User: An arginine sits on a loop at this site on my target, a GCN5-related N-acetyltransferase from Hyphomicrobiales. What does the surface around it want from a 73-residue minibinder?

Target: MKPLVEPFGDDTITLRLVEERDLETILNWRNRDESRVWFKTPDRLTFDSHRRWHERYLTSNDDFFFLIEAEGMPVGQCAIYNIERVAGSAEIGRFLAAPGKSGHGYITRSCEALVRFGIGTLNLSYLYLEVMSQNDRAIGIYKRCGFVEESRSDGLIRMGLRRDRL

Starting design: DIRLIEQKLVMLALLLEDIAKAMAKYADMIATGGGKGTLKQKEEKYRKLEAQYKRVMKMYNEYMKMLEKAKAQ

Folding the sequences together gives this model.
Amino acid sequence: MKPLVEPFGDDTITLRLVEERDLETILNWRNRDESRVWFKTPDRLTFDSHRRWHERYLTSNDDFFFLIEAEGMPVGQCAIYNIERVAGSAEIGRFLAAPGKSGHGYITRSCEALVRFGIGTLNLSYLYLEVMSQNDRAIGIYKRCGFVEESRSDGLIRMGLRRDRL
Amino acid sequence: DIRLIEQKLVMLALLLEDIAKAMAKYADMIATGGGKGTLKQKEEKYRKLEAQYKRVMKMYNEYMKMLEKAKAQ
Repeated sequence: MKPLVEPFGDDTITLRLVEERDLETILNWRNRDESRVWFKTPDRLTFDSHRRWHERYLTSNDDFFFLIEAEGMPVGQCAIYNIERVAGSAEIGRFLAAPGKSGHGYITRSCEALVRFGIGTLNLSYLYLEVMSQNDRAIGIYKRCGFVEESRSDGLIRMGLRRDRL
Repeated sequence: DIRLIEQKLVMLALLLEDIAKAMAKYADMIATGGGKGTLKQKEEKYRKLEAQYKRVMKMYNEYMKMLEKAKAQ
């Protein structure tokens, strides 16, 4: 059973675990954002694929998917996943602003909050992500959050953040 | 806040479980000679897991004391 996570964030945004009531909203956001890149795949993932993902998600304690809220309204999503507790590492990603909510700093704030959650609440020492090399805006956001480029391959940049060990 | 302490305890318990599973895996590999690496490498990994378990257990016990104090008011 997935452990409960108390909502967390800053003075502007709150991250809370996605619930069944949010699935339609998240699906709609993903369908819009993925139109350019993933329309080449069959779009049969609506009902069955979404349910299968959610059912696996509910049984996992290594994958946390969050809804980002501002002023009580959904403004985006993010996740921490591929959690390796013994090694102390995890991947963050799946950042997406709701339609019309880009450029308000919500993704930056959520990234900062997610870093604090991973290091503090989950006791992790290394967080990483992948970002397209052309995505200068996202790269800038991640750098401000403490991530540094570690490698690049095939148009993707891997960035990492290590808990301060000095 | 009681809820935040309880959340931390849950996350530490999950970490303790994963360490214990890894220790059991290495104990089995040591006993059977299976898996990757030399016996010395497996024993060193096991000792590191033991040290980690002790550190995390100490932290867990500290949060348990905090929870007891928070509930006793």

Expert: The structures and binding effects here are all computed, not measured. Initially, the binder's first helix sets Leu14, Leu15 and Asp18 against that arginine, Arg85, and Met11 against the target's Pro3, Thr121 and Leu122. Its second helix reaches target Val86.

User: Is any binding penalty predicted from I19V?

Expert: None; it's a predicted bonus, and Val19 enters the working design. Both isoleucine and valine at this first-helix position only graze target Val86, so the contacts don't explain the gain.

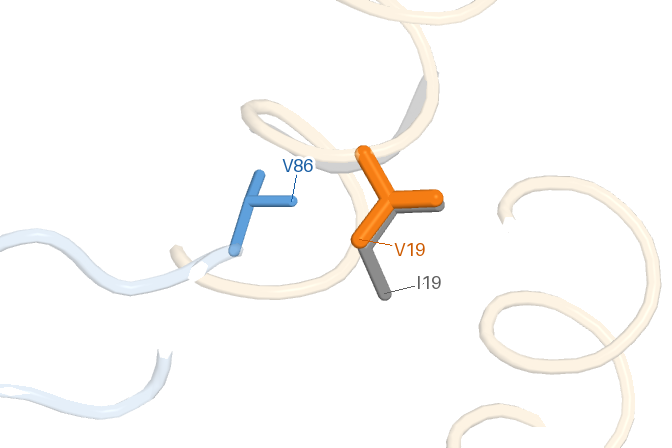
I19V beside target Val86, with the old side chain gray, the new one orange and the target blue. Each close-up shows one of several predicted models, with close polar atoms joined by dashes; a bond that most other predictions lack is treated as absent in the text.

User: Does M11F make this a better binder in the predictions?

Expert: Yes, it does, and the mutation is kept. Phe11 retains methionine's contacts and also reaches target Val5 and Phe64, while binder Val10 settles against target Pro3. The broad aromatic ring probably fills this mostly nonpolar patch more completely.

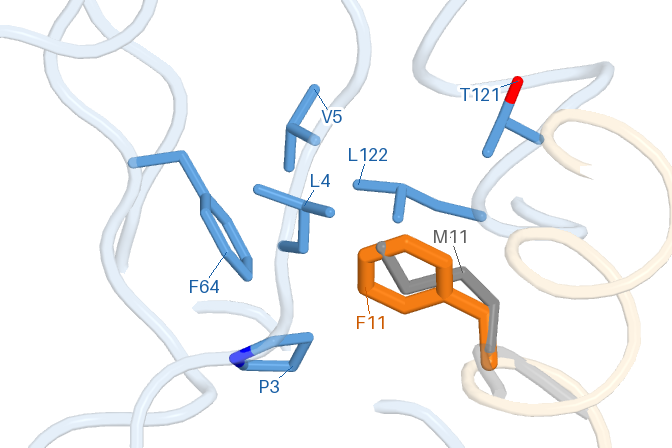
M11F among target Pro3, Val5, Phe64, Thr121 and Leu122.

User: Is the L14A variant expected to hold onto the target as well as before?

Expert: No, far less well, so Leu14 stays. Leucine lies against target Arg85, whereas the alanine variant cannot be placed reliably on the target. A methyl group is probably too short to cover the arginine's hydrocarbon stem.

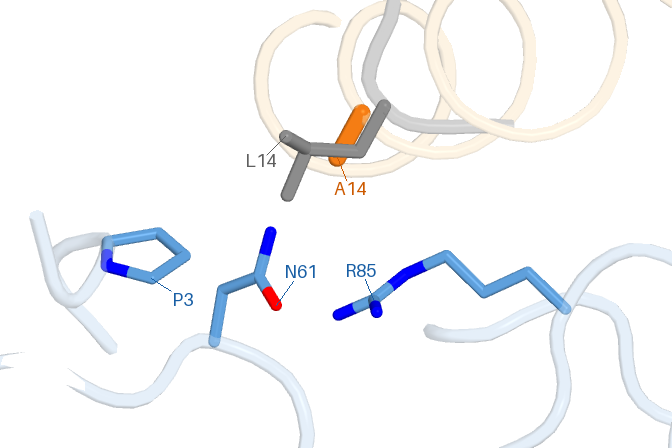
L14A with target Pro3, Asn61 and Arg85.

User: Tag the prediction for D1S: better, worse or tie.

Expert: Tie, so the working design keeps Asp1. At the binder's loop-like tip, neither aspartate nor serine makes lasting contact with the target.

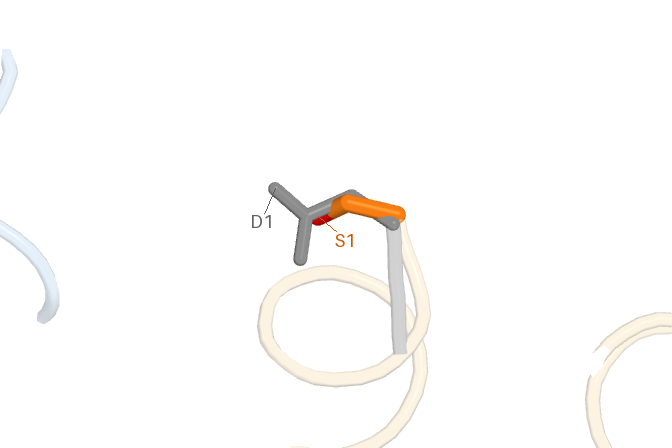
D1S, with no target residue near enough to draw.

User: Does F11L carry a computed binding penalty?

Expert: Yes, a large one, and Phe11 stays. Leucine still meets target Pro3, Thr121 and Leu122 but misses Val5 and Phe64, and binder Gln7 comes off Thr121. New contacts from binder Lys8 and Leu14 don't compensate. Being hydrophobic seems insufficient without the ring's reach.

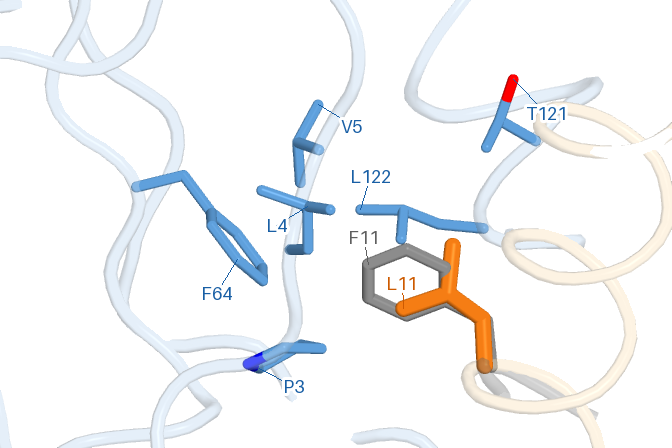
F11L among target Pro3, Val5, Phe64, Thr121 and Leu122.

User: Does K8A improve modelled binding?

Expert: No, it worsens it, so Lys8 remains. From the first helix, this lysine hydrogen-bonds to target Asn123 and the backbone of Gly120. Alanine has no side-chain donor and loses both bonds, and binder Val10 also leaves target Pro3.

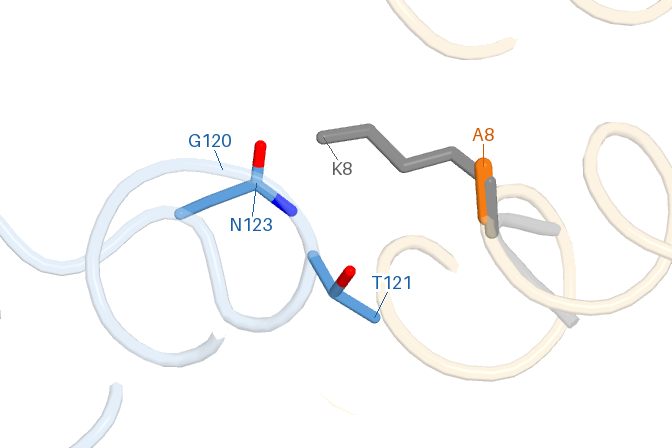
K8A facing target Gly120, Thr121 and Asn123.

User: With M59E, is the predicted hold as good as before?

Expert: Yes, and even better, so Glu59 joins the working design. Methionine on the second helix only brushes target Asn123, whereas glutamate hydrogen-bonds to it. Binder Lys8 also gains packing and a backbone hydrogen bond with target Thr121, suggesting that glutamate helps organize this polar cluster.

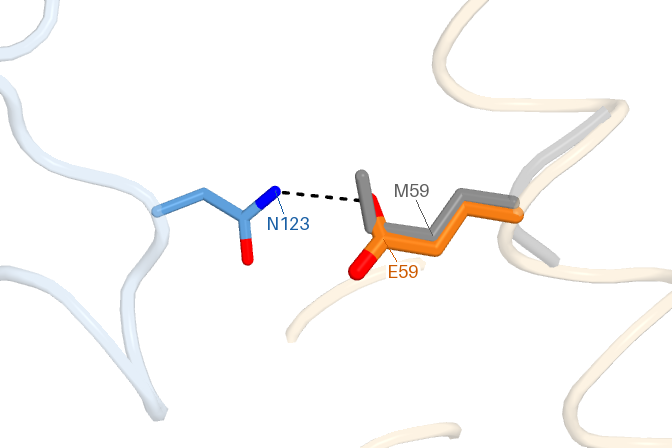
M59E beside target Asn123.

User: Better, worse or tie: where is E68K predicted to fall?

Expert: It's a tie, and isn't carried forward. This second-helix position has no persistent target contact with either charge, which probably explains the indifference.

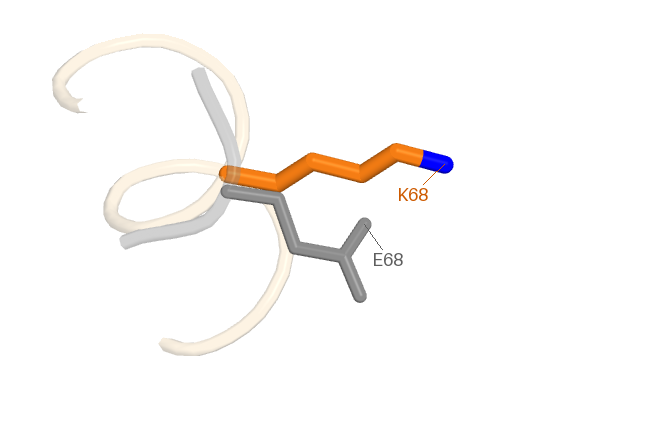
E68K, with no target residue within drawing range.

User: Any expected cost to binding from V19M?

Expert: Yes, a penalty, so Val19 stays. Methionine, like valine, only skims target Val86, but binder Gln52 loses its hydrogen bond to that residue's backbone. Since valine beats both isoleucine and methionine, a compact side chain may let its neighbors sit better.

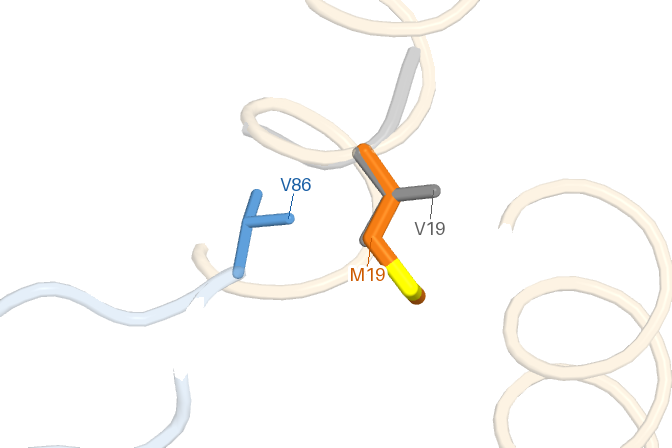
V19M beside target Val86.

User: Is F11D predicted to make a better binder?

Expert: No, a far worse one, and it is dropped. Phenylalanine's fit against target Val5, Phe64 and their neighbors gives way to a complex with no dependable arrangement. Aspartate is short, and burying its charge in that nonpolar patch is probably costly.

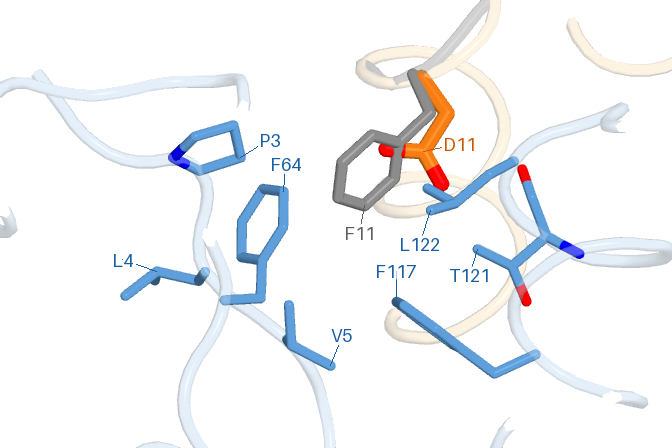
F11D laid onto the earlier design's pose, near target Pro3, Val5, Phe64, Phe117 and Leu122.

User: Does the A22K variant keep its modelled grip?

Expert: No, it holds on far less well, so Ala22 remains. Alanine on the first helix scarcely reaches target Val86; lysine presses against it, and the binder shifts. Packing is lost between binder Leu15 and target Asn123, and between binder Asp18 and target Arg85. The long side chain may lever the helix out of place.

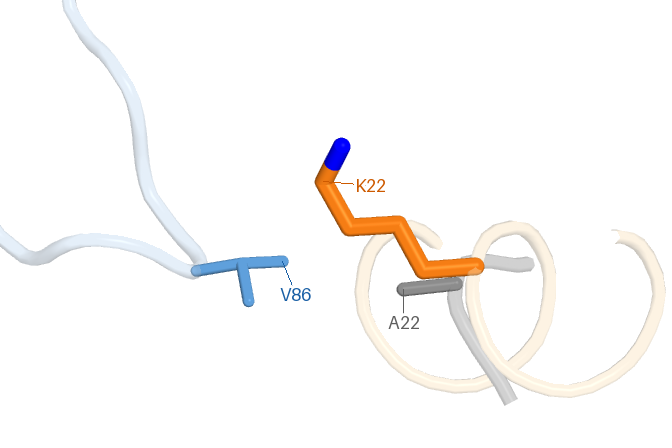
A22K beside target Val86.

User: How would you tag the computed result for L14Q?

Expert: Worse, by a wide margin, and Leu14 stays. Leucine now rests on target Asn61 and Arg85, while glutamine only grazes them and Pro3. Binder Asp18 also loses its packing on Arg85, though binder Gln7 gains some on target Glu6. Together with the alanine step, this suggests position 14 needs both bulk and nonpolar character.

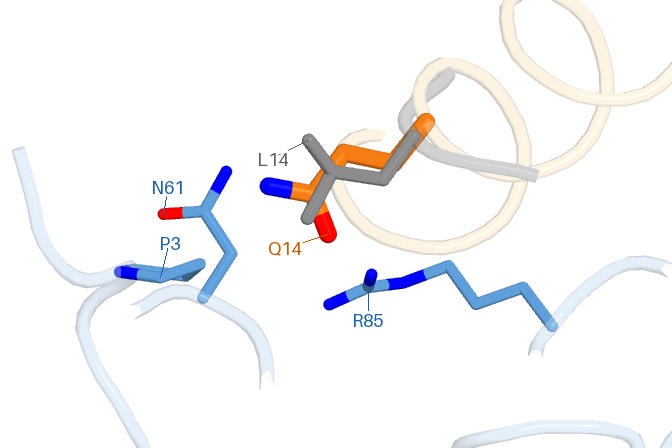
L14Q with target Pro3, Asn61 and Arg85.

User: Is there a predicted penalty for going back with F11M?

Expert: Yes, there is, so Phe11 is retained. Methionine keeps target Pro3 and Leu122 but gives up Val5, Phe64 and Thr121, and binder Val10 loses Pro3. The setback is milder than with leucine, perhaps because an unbranched chain adapts more easily, though the working design also differs between those steps.

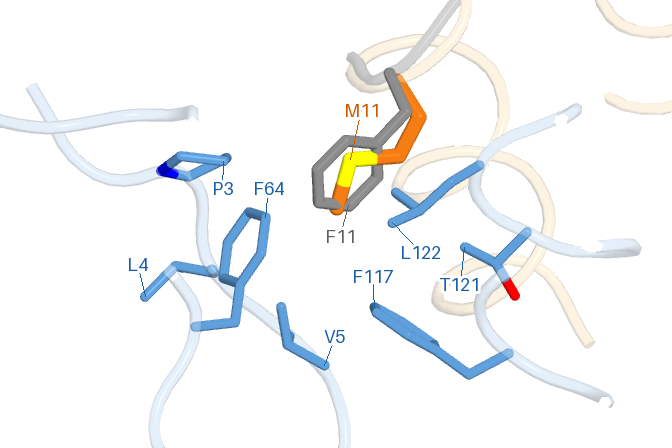
F11M among target Pro3, Val5, Phe64, Thr121 and Leu122.

User: Should we expect a better binder from Y46F?

Expert: No, it's about the same, and Tyr46 stays. Neither ring engages the target steadily from this second-helix position, so removing the hydroxyl takes away no evident interface bond.

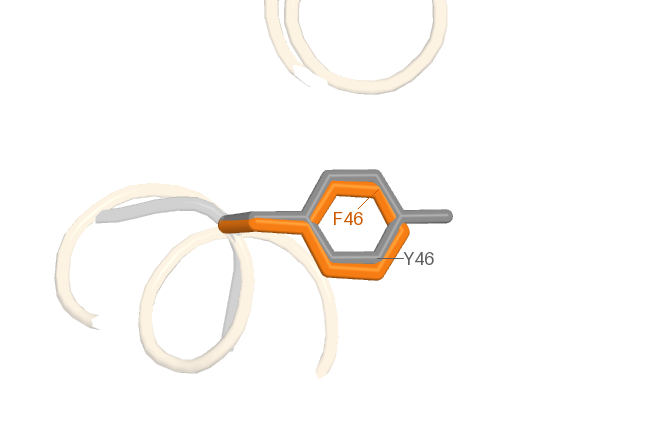
Y46F, with no target residue close enough to show.

User: Does the K8T variant hold on as well in the predictions?

Expert: No, far less well, so Lys8 is kept. Threonine loses lysine's hydrogen bonds to target Asn123 and the Gly120 and Thr121 backbones, along with its packing on Thr121. Binder Glu59 also loses its bond to Asn123. Threonine is polar but, like alanine, apparently too short to span the gap.

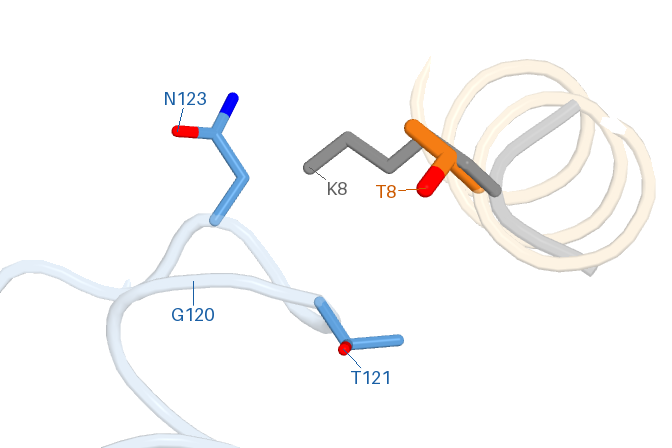
K8T facing target Gly120, Thr121 and Asn123.

User: Is K65E modelled as better, worse or a tie?

Expert: A tie, leaving the working design unchanged. Neither lysine nor glutamate at this second-helix position finds a steady partner on the target.

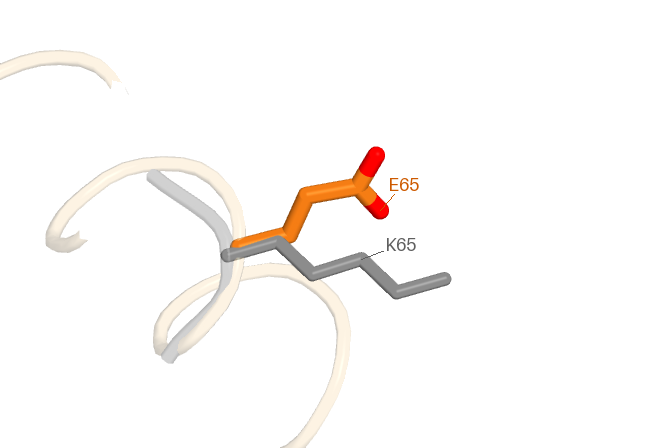
K65E, with no target residue near enough to appear.

User: Does predicted binding suffer with D18I?

Expert: Yes, heavily, and Asp18 remains. Aspartate lies against target Arg85 and forms a salt bridge with it, while the isoleucine variant has no trustworthy placement. Isoleucine cannot pair with the positive charge, so that pairing likely helps anchor the helix.

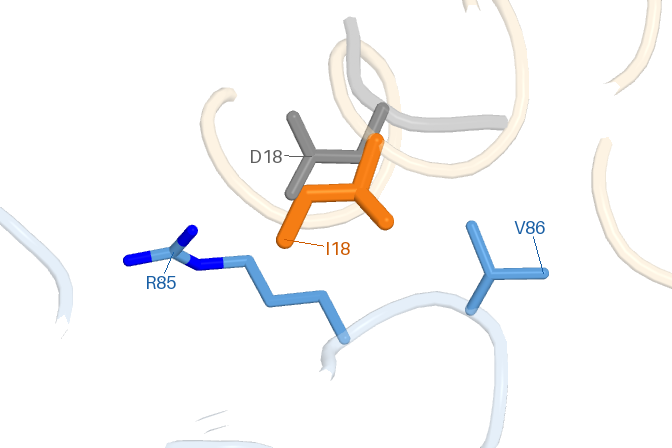
D18I laid onto the earlier design's pose, beside target Arg85 and Val86.

User: With Glu59 now present, does D1S make a better predicted binder?

Expert: No, it's again about the same, so Asp1 stays. Neither side chain at the binder's tip holds a contact with the target.

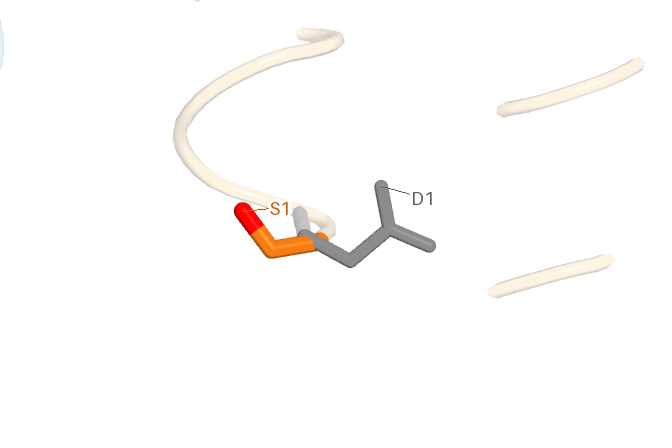
D1S, with no target residue close enough to draw.

User: Which design comes out best, and what does this target want?

Expert: The working design carrying I19V, M11F and M59E is predicted to bind far better than the start, and its interface is modelled with confidence.

Final design: DIRLIEQKLVFLALLLEDVAKAMAKYADMIATGGGKGTLKQKEEKYRKLEAQYKRVMKEYNEYMKMLEKAKAQ

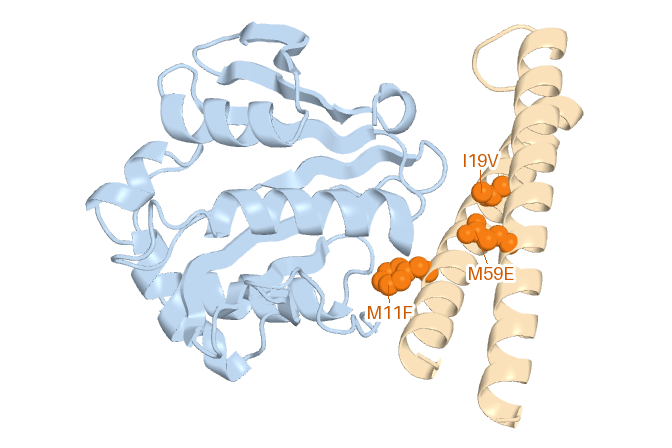
The whole final complex, with the target pale blue, the binder pale orange and the side chains changed by I19V, M11F and M59E as orange spheres.

The predictions favor an interface carried mainly by the binder's first helix. Position 11 does best with phenylalanine, whose ring spans target Pro3, Val5, Phe64, Thr121 and Leu122. Target Arg85 prefers a bulky nonpolar leucine at binder position 14 and a negative aspartate at 18. The target's Gly120 to Asn123 stretch suits a long hydrogen-bond donor, binder Lys8, supported by Glu59 from the second helix. Binder Arg3, Leu4, Gln7, Val10, Leu15 and Gln52 also make contact, but no step tests them.

Mutations at binder positions 1, 46, 65 and 68 make little predicted difference. Near target Val86, the predictions favor small side chains, binder Val19 and Ala22. They argue against lengthening those residues, shortening Lys8, making position 14 small or polar, removing the charge at 18, or giving up the ring at 11.